The target was an acyl carrier protein from Alphaproteobacteria: MLGKISEIIVDVLDLDDLSPESITRETTADDVEGWDSLQHVRILTSIERSFGFRFASDEIAELRDVGELVDRVATKIA

The starting design was a minibinder of 92 residues: SNLILPFFFKVQGPTEPLVRIELPMPPMSDAELDRFFDKAEVEHRRFVELVKRRLKDKIRNARTEADLDELRRDVAELGKEFKRRLQEIANQ

Backbone model:
Amino acid sequence: MLGKISEIIVDVLDLDDLSPESITRETTADDVEGWDSLQHVRILTSIERSFGFRFASDEIAELRDVGELVDRVATKIA
Amino acid sequence: SNLILPFFFKVQGPTEPLVRIELPMPPMSDAELDRFFDKAEVEHRRFVELVKRRLKDKIRNARTEADLDELRRDVAELGKEFKRRLQEIANQ
Repeated sequence: MLGKISEIIVDVLDLDDLSPESITRETTADDVEGWDSLQHVRILTSIERSFGFRFASDEIAELRDVGELVDRVATKIA
Repeated sequence: SNLILPFFFKVQGPTEPLVRIELPMPPMSDAELDRFFDKAEVEHRRFVELVKRRLKDKIRNARTEADLDELRRDVAELGKEFKRRLQEIANQ
């Protein structure tokens, strides 16, 4: 789960120096250059399309790190 | 479907968004949505810089919930033009 989500994050952010392996459950948006509010929504939209579900509007703002994101996706598709 | 842009600025420890911009979105293909985000990025950068420039001292000095409420109102006011421009892009 973490690996697939990390690949989506790296793909959306399109950063030359960022690899999926560098992303951990403790990684926050503040830790990653270019992960601003717009890119946050772009990442979540890509996840929705990849896994076939929709985030609720209040979920978008509550995700504090990649670990919470991974756990929320796992819950949505279980 | 609606696009929600939660707007975060680092203020003395808060983790909640200062403002949410809700944008009704027409149905879009993956390619259309990618084009929307590419164009929206320019407007988003302009908005971020405007907020930083106009509200620099308030952002730095905010300490109380009343300070944050004032910031939320100020950011929301500045965000009206940004929302309008995003809506134009979405309808192209």

The site centred on the target helix carrying Ser37, Leu38, Val41, Arg42, Thr45 and Arg49, with Ser57, Ile60 and Ala61 alongside. The binder met it with its first strand and first helix. Every structure and outcome here was computed, and none was measured in an assay. Each step modified the best design so far, the parent.

## Step 1: N2R+E16Q

Neither the binder's Asn2, on the first strand, nor its Glu16, in a loop, had a steady target contact. N2R+E16Q was predicted to be neutral for binding, so the parent stayed. Arg2 only grazed target Ser57, and Gln16 found no partner.

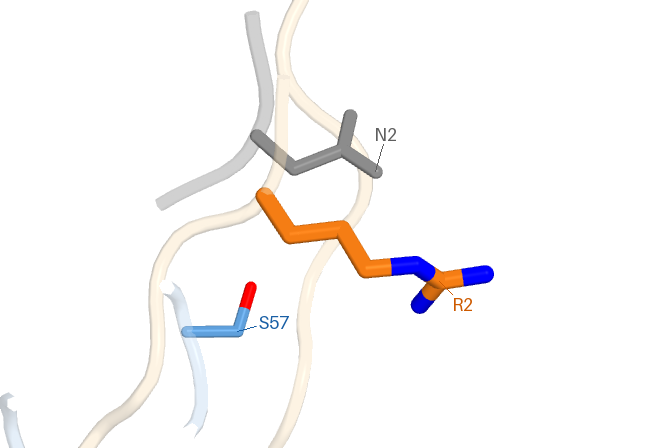
N2R near target Ser57, with the old side chain gray, the new one orange and target residues blue. The close-ups each come from a single predicted structure, whose polar contacts are dashed; only those that persist from model to model count as bonds in the text.

## Step 2: I4L+F7P

On the same strand, Ile4 rested on target Ser57 and Phe7 on target Ser37. With I4L+F7P, the binder was predicted to bind far more loosely. No reliable pose emerged. Proline removes both an aromatic ring and a backbone NH, which may have disrupted the strand.

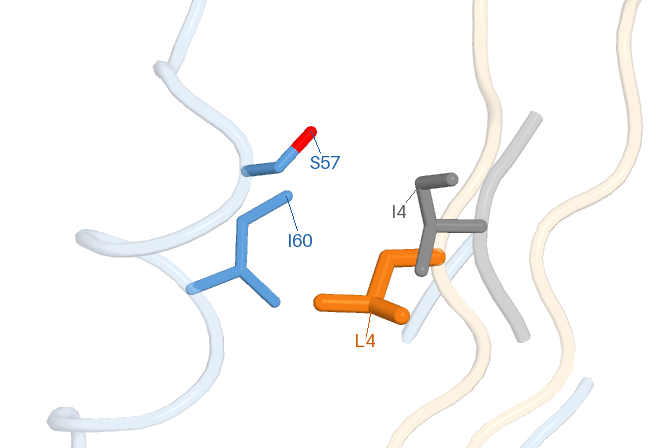
I4L beside target Ser57 and Ile60.

## Step 3: L5F+F37W

The binder's Leu5 and its helical Phe37 both covered target Leu38 and Val41, with Phe37 also reaching Arg42. L5F+F37W made predicted binding no different. The larger rings kept those partners, but contacts elsewhere with target Thr45, Arg49 and Ala61 fell away. The patch apparently tolerated bulk without rewarding this pair.

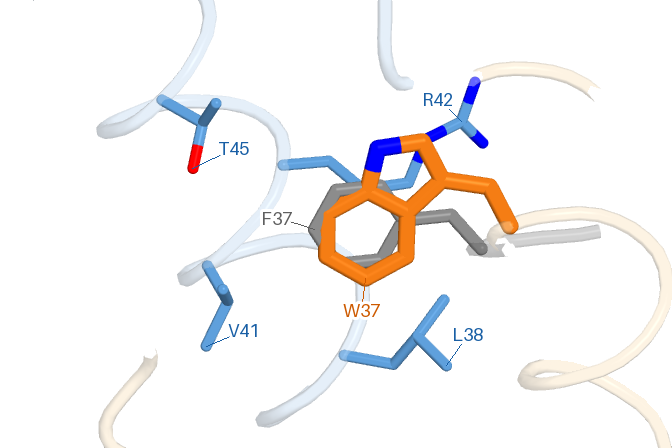
F37W against target Leu38, Val41, Arg42 and Thr45.

## Step 4: L33I+A40Q

In the binder's first helix, Leu33 touched target Thr45 and Ala40 touched target Leu38. L33I+A40Q was a large predicted loss for binding. The model could not place the binder with confidence. Isoleucine's branching near the backbone, or a longer polar side chain against Leu38, could have spoiled the fit.

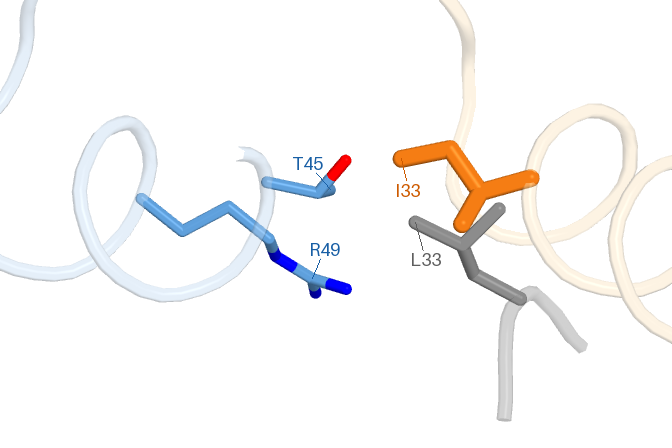
L33I near target Thr45 and Arg49.

## Step 5: L5I+M28H

The binder's Leu5 lay on target Leu38 and Val41, while its loop residue Met28 had no steady contact. If L5I+M28H were made, binding would probably be untouched, the model indicated. Ile5 traded Leu38 for target Ser37, and His28 made a backbone hydrogen bond with target Arg49. These contacts brought no clear advantage, and the parent stayed.

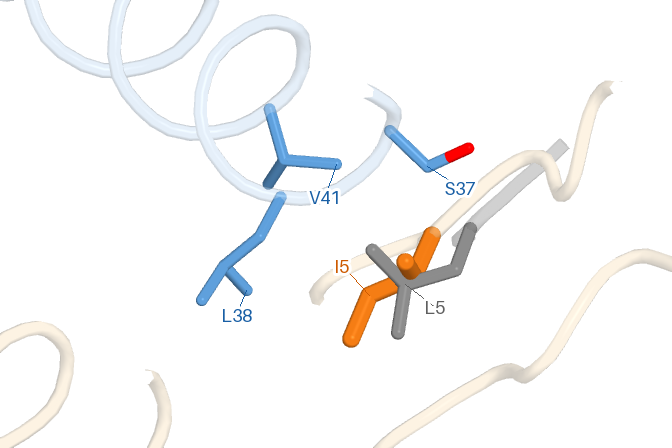
L5I beside target Ser37, Leu38 and Val41.

## Step 6: L3Y+F7S

On the first strand, Leu3 met target Val41 and Phe7 met target Ser37. L3Y+F7S was predicted to be unfavorable for binding. The pose became uncertain. Tyrosine may have crowded Val41, or serine may have offered too little surface in place of the ring.

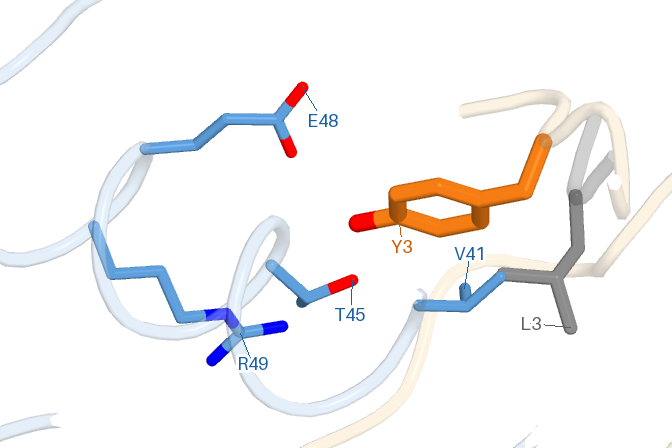
L3Y, laid onto the earlier design's pose, with target Val41, Thr45, Glu48 and Arg49.

## Step 7: F37P+H44N

The binder's Phe37 covered target Leu38, Val41 and Arg42, and its His44, farther along the helix, touched target Asp36 and Leu38. With F37P+H44N, the modelled binder held the target far more loosely. It had no dependable pose. Proline probably both bent the helix and uncovered the hydrophobic patch, though Asn44 may have contributed.

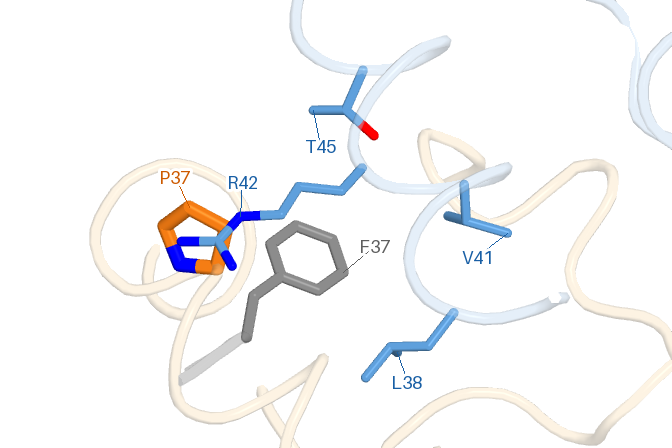
F37P, laid onto the earlier design's pose, with target Leu38, Val41, Arg42 and Thr45.

## Step 8: I4L+D30N

The binder's Ile4 touched target Ser57, and its Asp30, early in the helix, formed a salt bridge with target Arg49. I4L+D30N left predicted binding about the same. Leu4 just brushed Ser57, while Asn30 hydrogen-bonded to Arg49, suggesting that a neutral acceptor could replace the charge. Tolerance of I4L here also pointed to F7P as the likelier trouble in step 2.

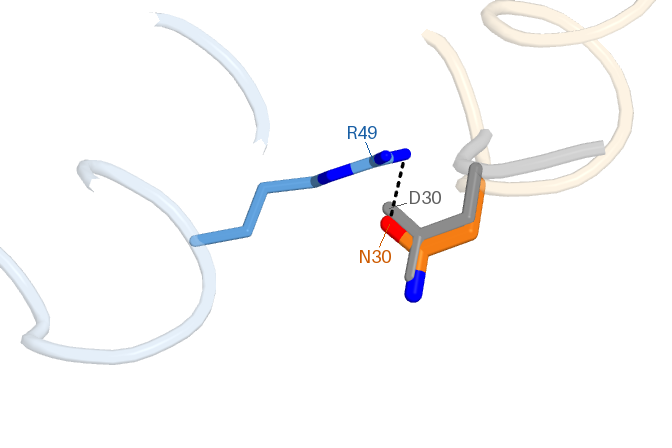
D30N beside target Arg49.

## Step 9: K10N+H44A

The binder's loop residue Lys10 had no steady partner, while His44 lay against target Asp36 and Leu38. K10N+H44A was a predicted loss for binding. No trustworthy pose remained. Both replacements of His44 had now accompanied losses, hinting that its ring helped cover Leu38, although neither was tested alone.

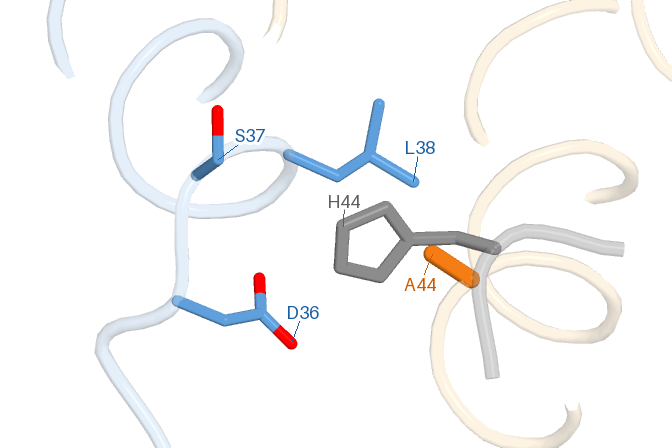
H44A near target Asp36, Ser37 and Leu38.

## Step 10: L5F+E16D

The parent was still the starting design, with Leu5 on target Leu38 and Val41 and Glu16 free of steady contacts. The model indicated that L5F+E16D would probably improve binding, and this variant became the parent. Phe5 kept the same partners, and Asp16 had none. A ring might cover the patch better, but L5F had also appeared in the neutral step 3, so the credit remained unclear.

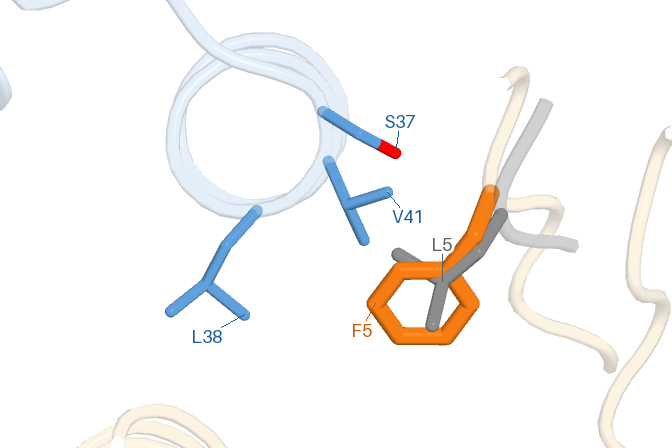
L5F against target Ser37, Leu38 and Val41.

## Step 11: K10R+D74G

Neither the binder's Lys10 nor its Asp74, in the second helix, steadily touched the target. K10R+D74G was predicted to favor binding and was carried forward. Arg10 formed salt bridges with target Asp30 and Glu33 and hydrogen bonds to the backbone of target Asp30 and Val32, while Gly74 made no contact. The binder's Asn2 and Phe8 gained backbone hydrogen bonds to target Arg54 and Ser37, respectively, as Phe7 left Ser37. Arginine plausibly suited this acidic stretch, though its effect was not isolated.

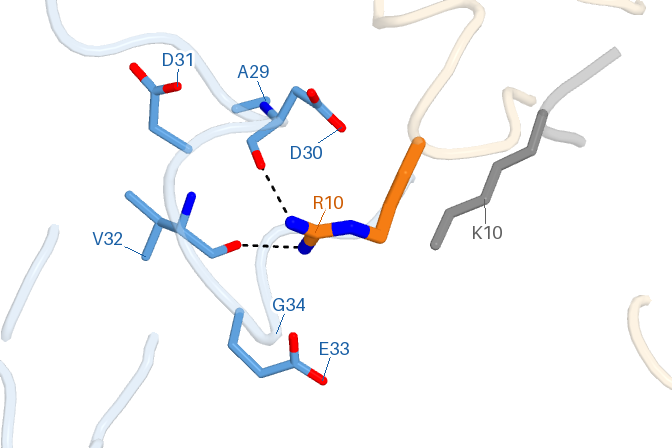
K10R, with the old binder laid onto the new pose, beside target Ala29 through Gly34.

## Step 12: D16E+L18I

The binder's Asp16 and its second-strand Leu18 both lacked steady target contacts. With D16E+L18I, the binder was expected to bind more loosely. The new residues found no partners either, but Asn2 and Phe8 lost their recent backbone hydrogen bonds. Any effect was presumably indirect.

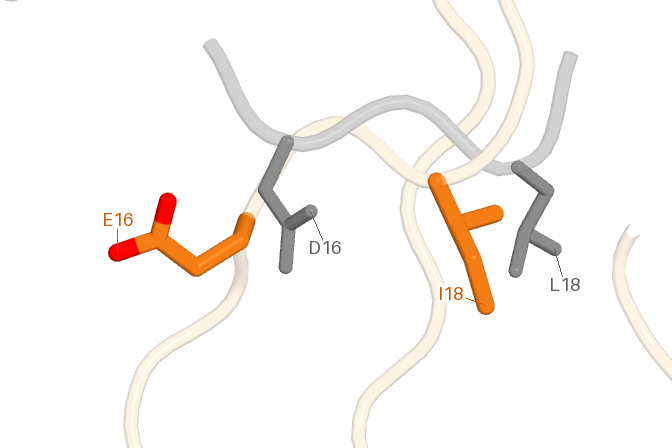
D16E+L18I, with the old binder laid onto the new pose and no target residue close enough to draw.

## Step 13: L18I+R20I

On the second strand, Leu18 had no steady contact, and Arg20 skimmed target Ser57 and Ala61. L18I+R20I made predicted binding stronger, giving a new parent. Both isoleucines touched Ala61 lightly, and Ile20 also brushed Ser57. The binder's Ile4 gained target Ala56, although Arg10 lost several contacts. Since L18I had accompanied a loss in step 12, R20I seemed the likelier help, perhaps by offering a compact nonpolar surface.

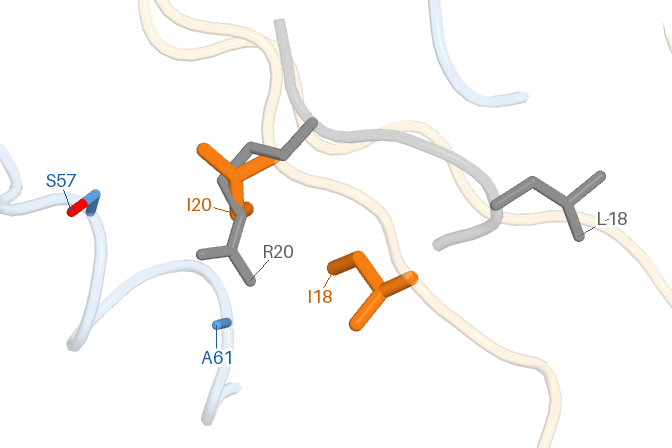
R20I and L18I near target Ser57 and Ala61.

## Step 14: E22L+L33D

The binder's Glu22, on the second strand, grazed target Ser57, and its Leu33 lay against target Thr45 and Arg49. E22L+L33D was a large computed loss for binding. The pose was unreliable. Despite the nearby arginine, aspartate probably could not replace leucine's nonpolar packing. Both changes at position 33 had fared badly, though each came with another change.

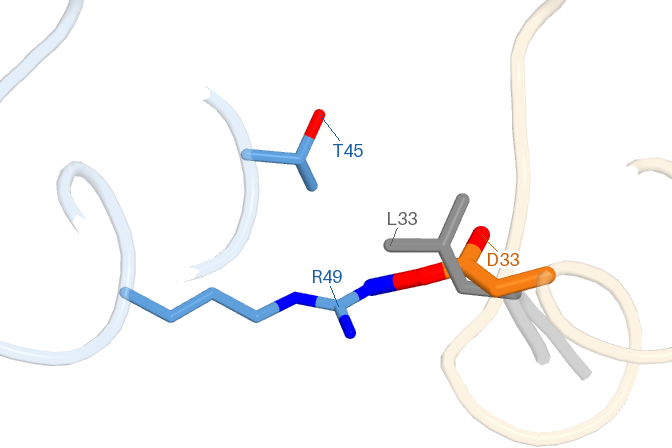
L33D beside target Thr45 and Arg49.

## Step 15: R10K+P17Q

The binder's Arg10 still held a salt bridge to target Asp30, while its second-strand Pro17 had no steady partner. If R10K+P17Q were made, the model suggested, binding would be improved, so both were kept. Lys10 preserved the bridge, Gln17 made no contact, and Ile18 settled onto target Ala61. Either positive side chain apparently served, and removing proline may have eased the strand into place.

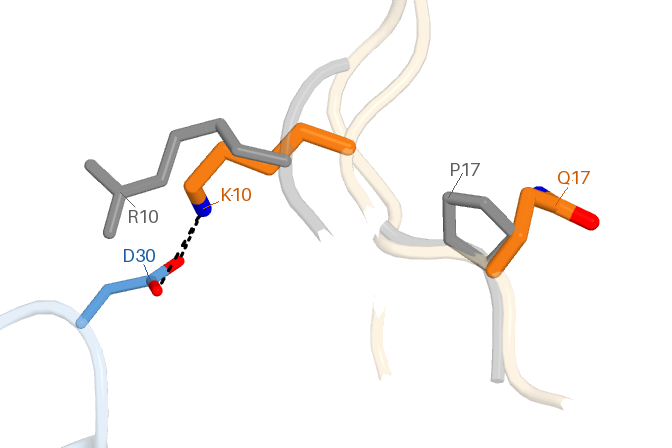
R10K and P17Q, shown with target Asp30.

## Step 16: F5L+I20N

The binder's Phe5 covered target Ser37, Leu38 and Val41, and its Ile20 lightly touched target Ser57. F5L+I20N was predicted to be strongly unfavorable for binding. Leu5 retained the same partners, but Asn20 had none, and Ile4 lost target Ala56. Less nonpolar surface at either changed position could explain the drop.

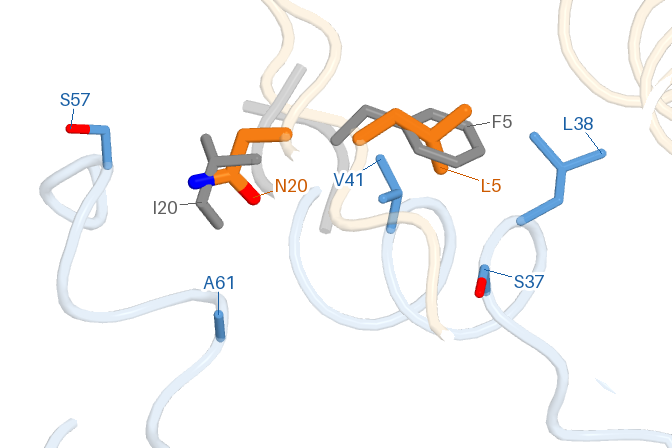
F5L and I20N with target Ser37, Leu38, Val41, Ser57 and Ala61.

## Step 17: D16E+D30H

The binder's Asp16 sat near the like-charged target Asp30, while the binder's own Asp30 formed a salt bridge with target Arg49. With D16E+D30H, the binder was predicted to hold far more loosely. Glu16 remained near the negative charge, and His30 merely leaned on Arg49. Unlike asparagine earlier, histidine supplied no hydrogen bond, which may have mattered, but D16E had also accompanied the loss in step 12.

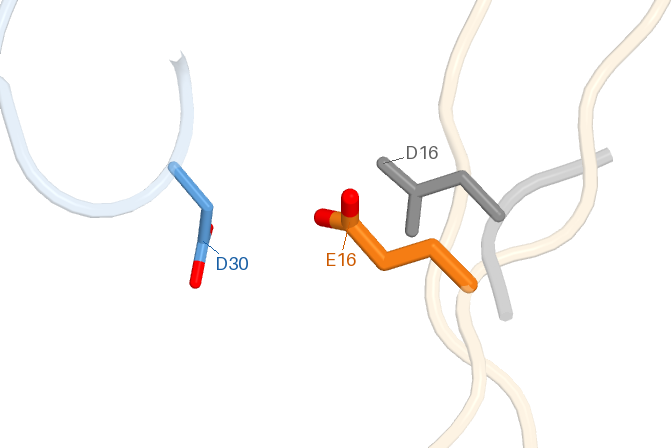
D16E near target Asp30.

## The resulting design

The best design came from step 15 and carried L5F, E16D, P17Q, L18I, R20I and D74G, with position 10 back to lysine. Its predicted binding was far better than at the start, and its modelled interface was confident.

Its sequence was: SNLIFPFFFKVQGPTDQIVIIELPMPPMSDAELDRFFDKAEVEHRRFVELVKRRLKDKIRNARTEADLDELRRGVAELGKEFKRRLQEIANQ

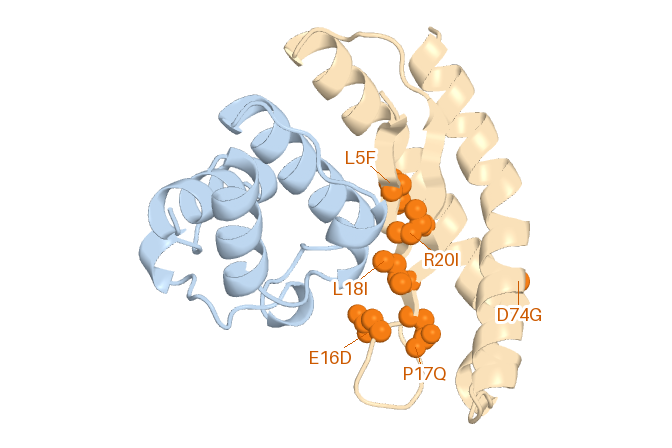
The final complex, with the target pale blue, the binder pale orange and side chains differing from the start as orange spheres.

## What the target wanted

The predictions favored a nonpolar cover over target Leu38 and Val41, built around the binder's Leu3, Phe5 and Phe37, with His44 at its edge and Leu33 on target Thr45 and Arg49. The binder's Pro6 and Phe8 anchored the strand through backbone hydrogen bonds to target Ser37. Isoleucines at binder positions 4, 18 and 20 suited the patch from target Ala56 to Ala61.

Around that core, the models favored a positive residue at binder position 10 for target Asp30, aspartate or asparagine at position 30 for target Arg49, and Asp38 for target Arg42. They argued against proline or serine at binder position 7, proline at 37, replacing Leu33, shrinking His44, asparagine at 20 and a return to glutamate at 16. Because changes always came in pairs, each single-position preference remained an inference.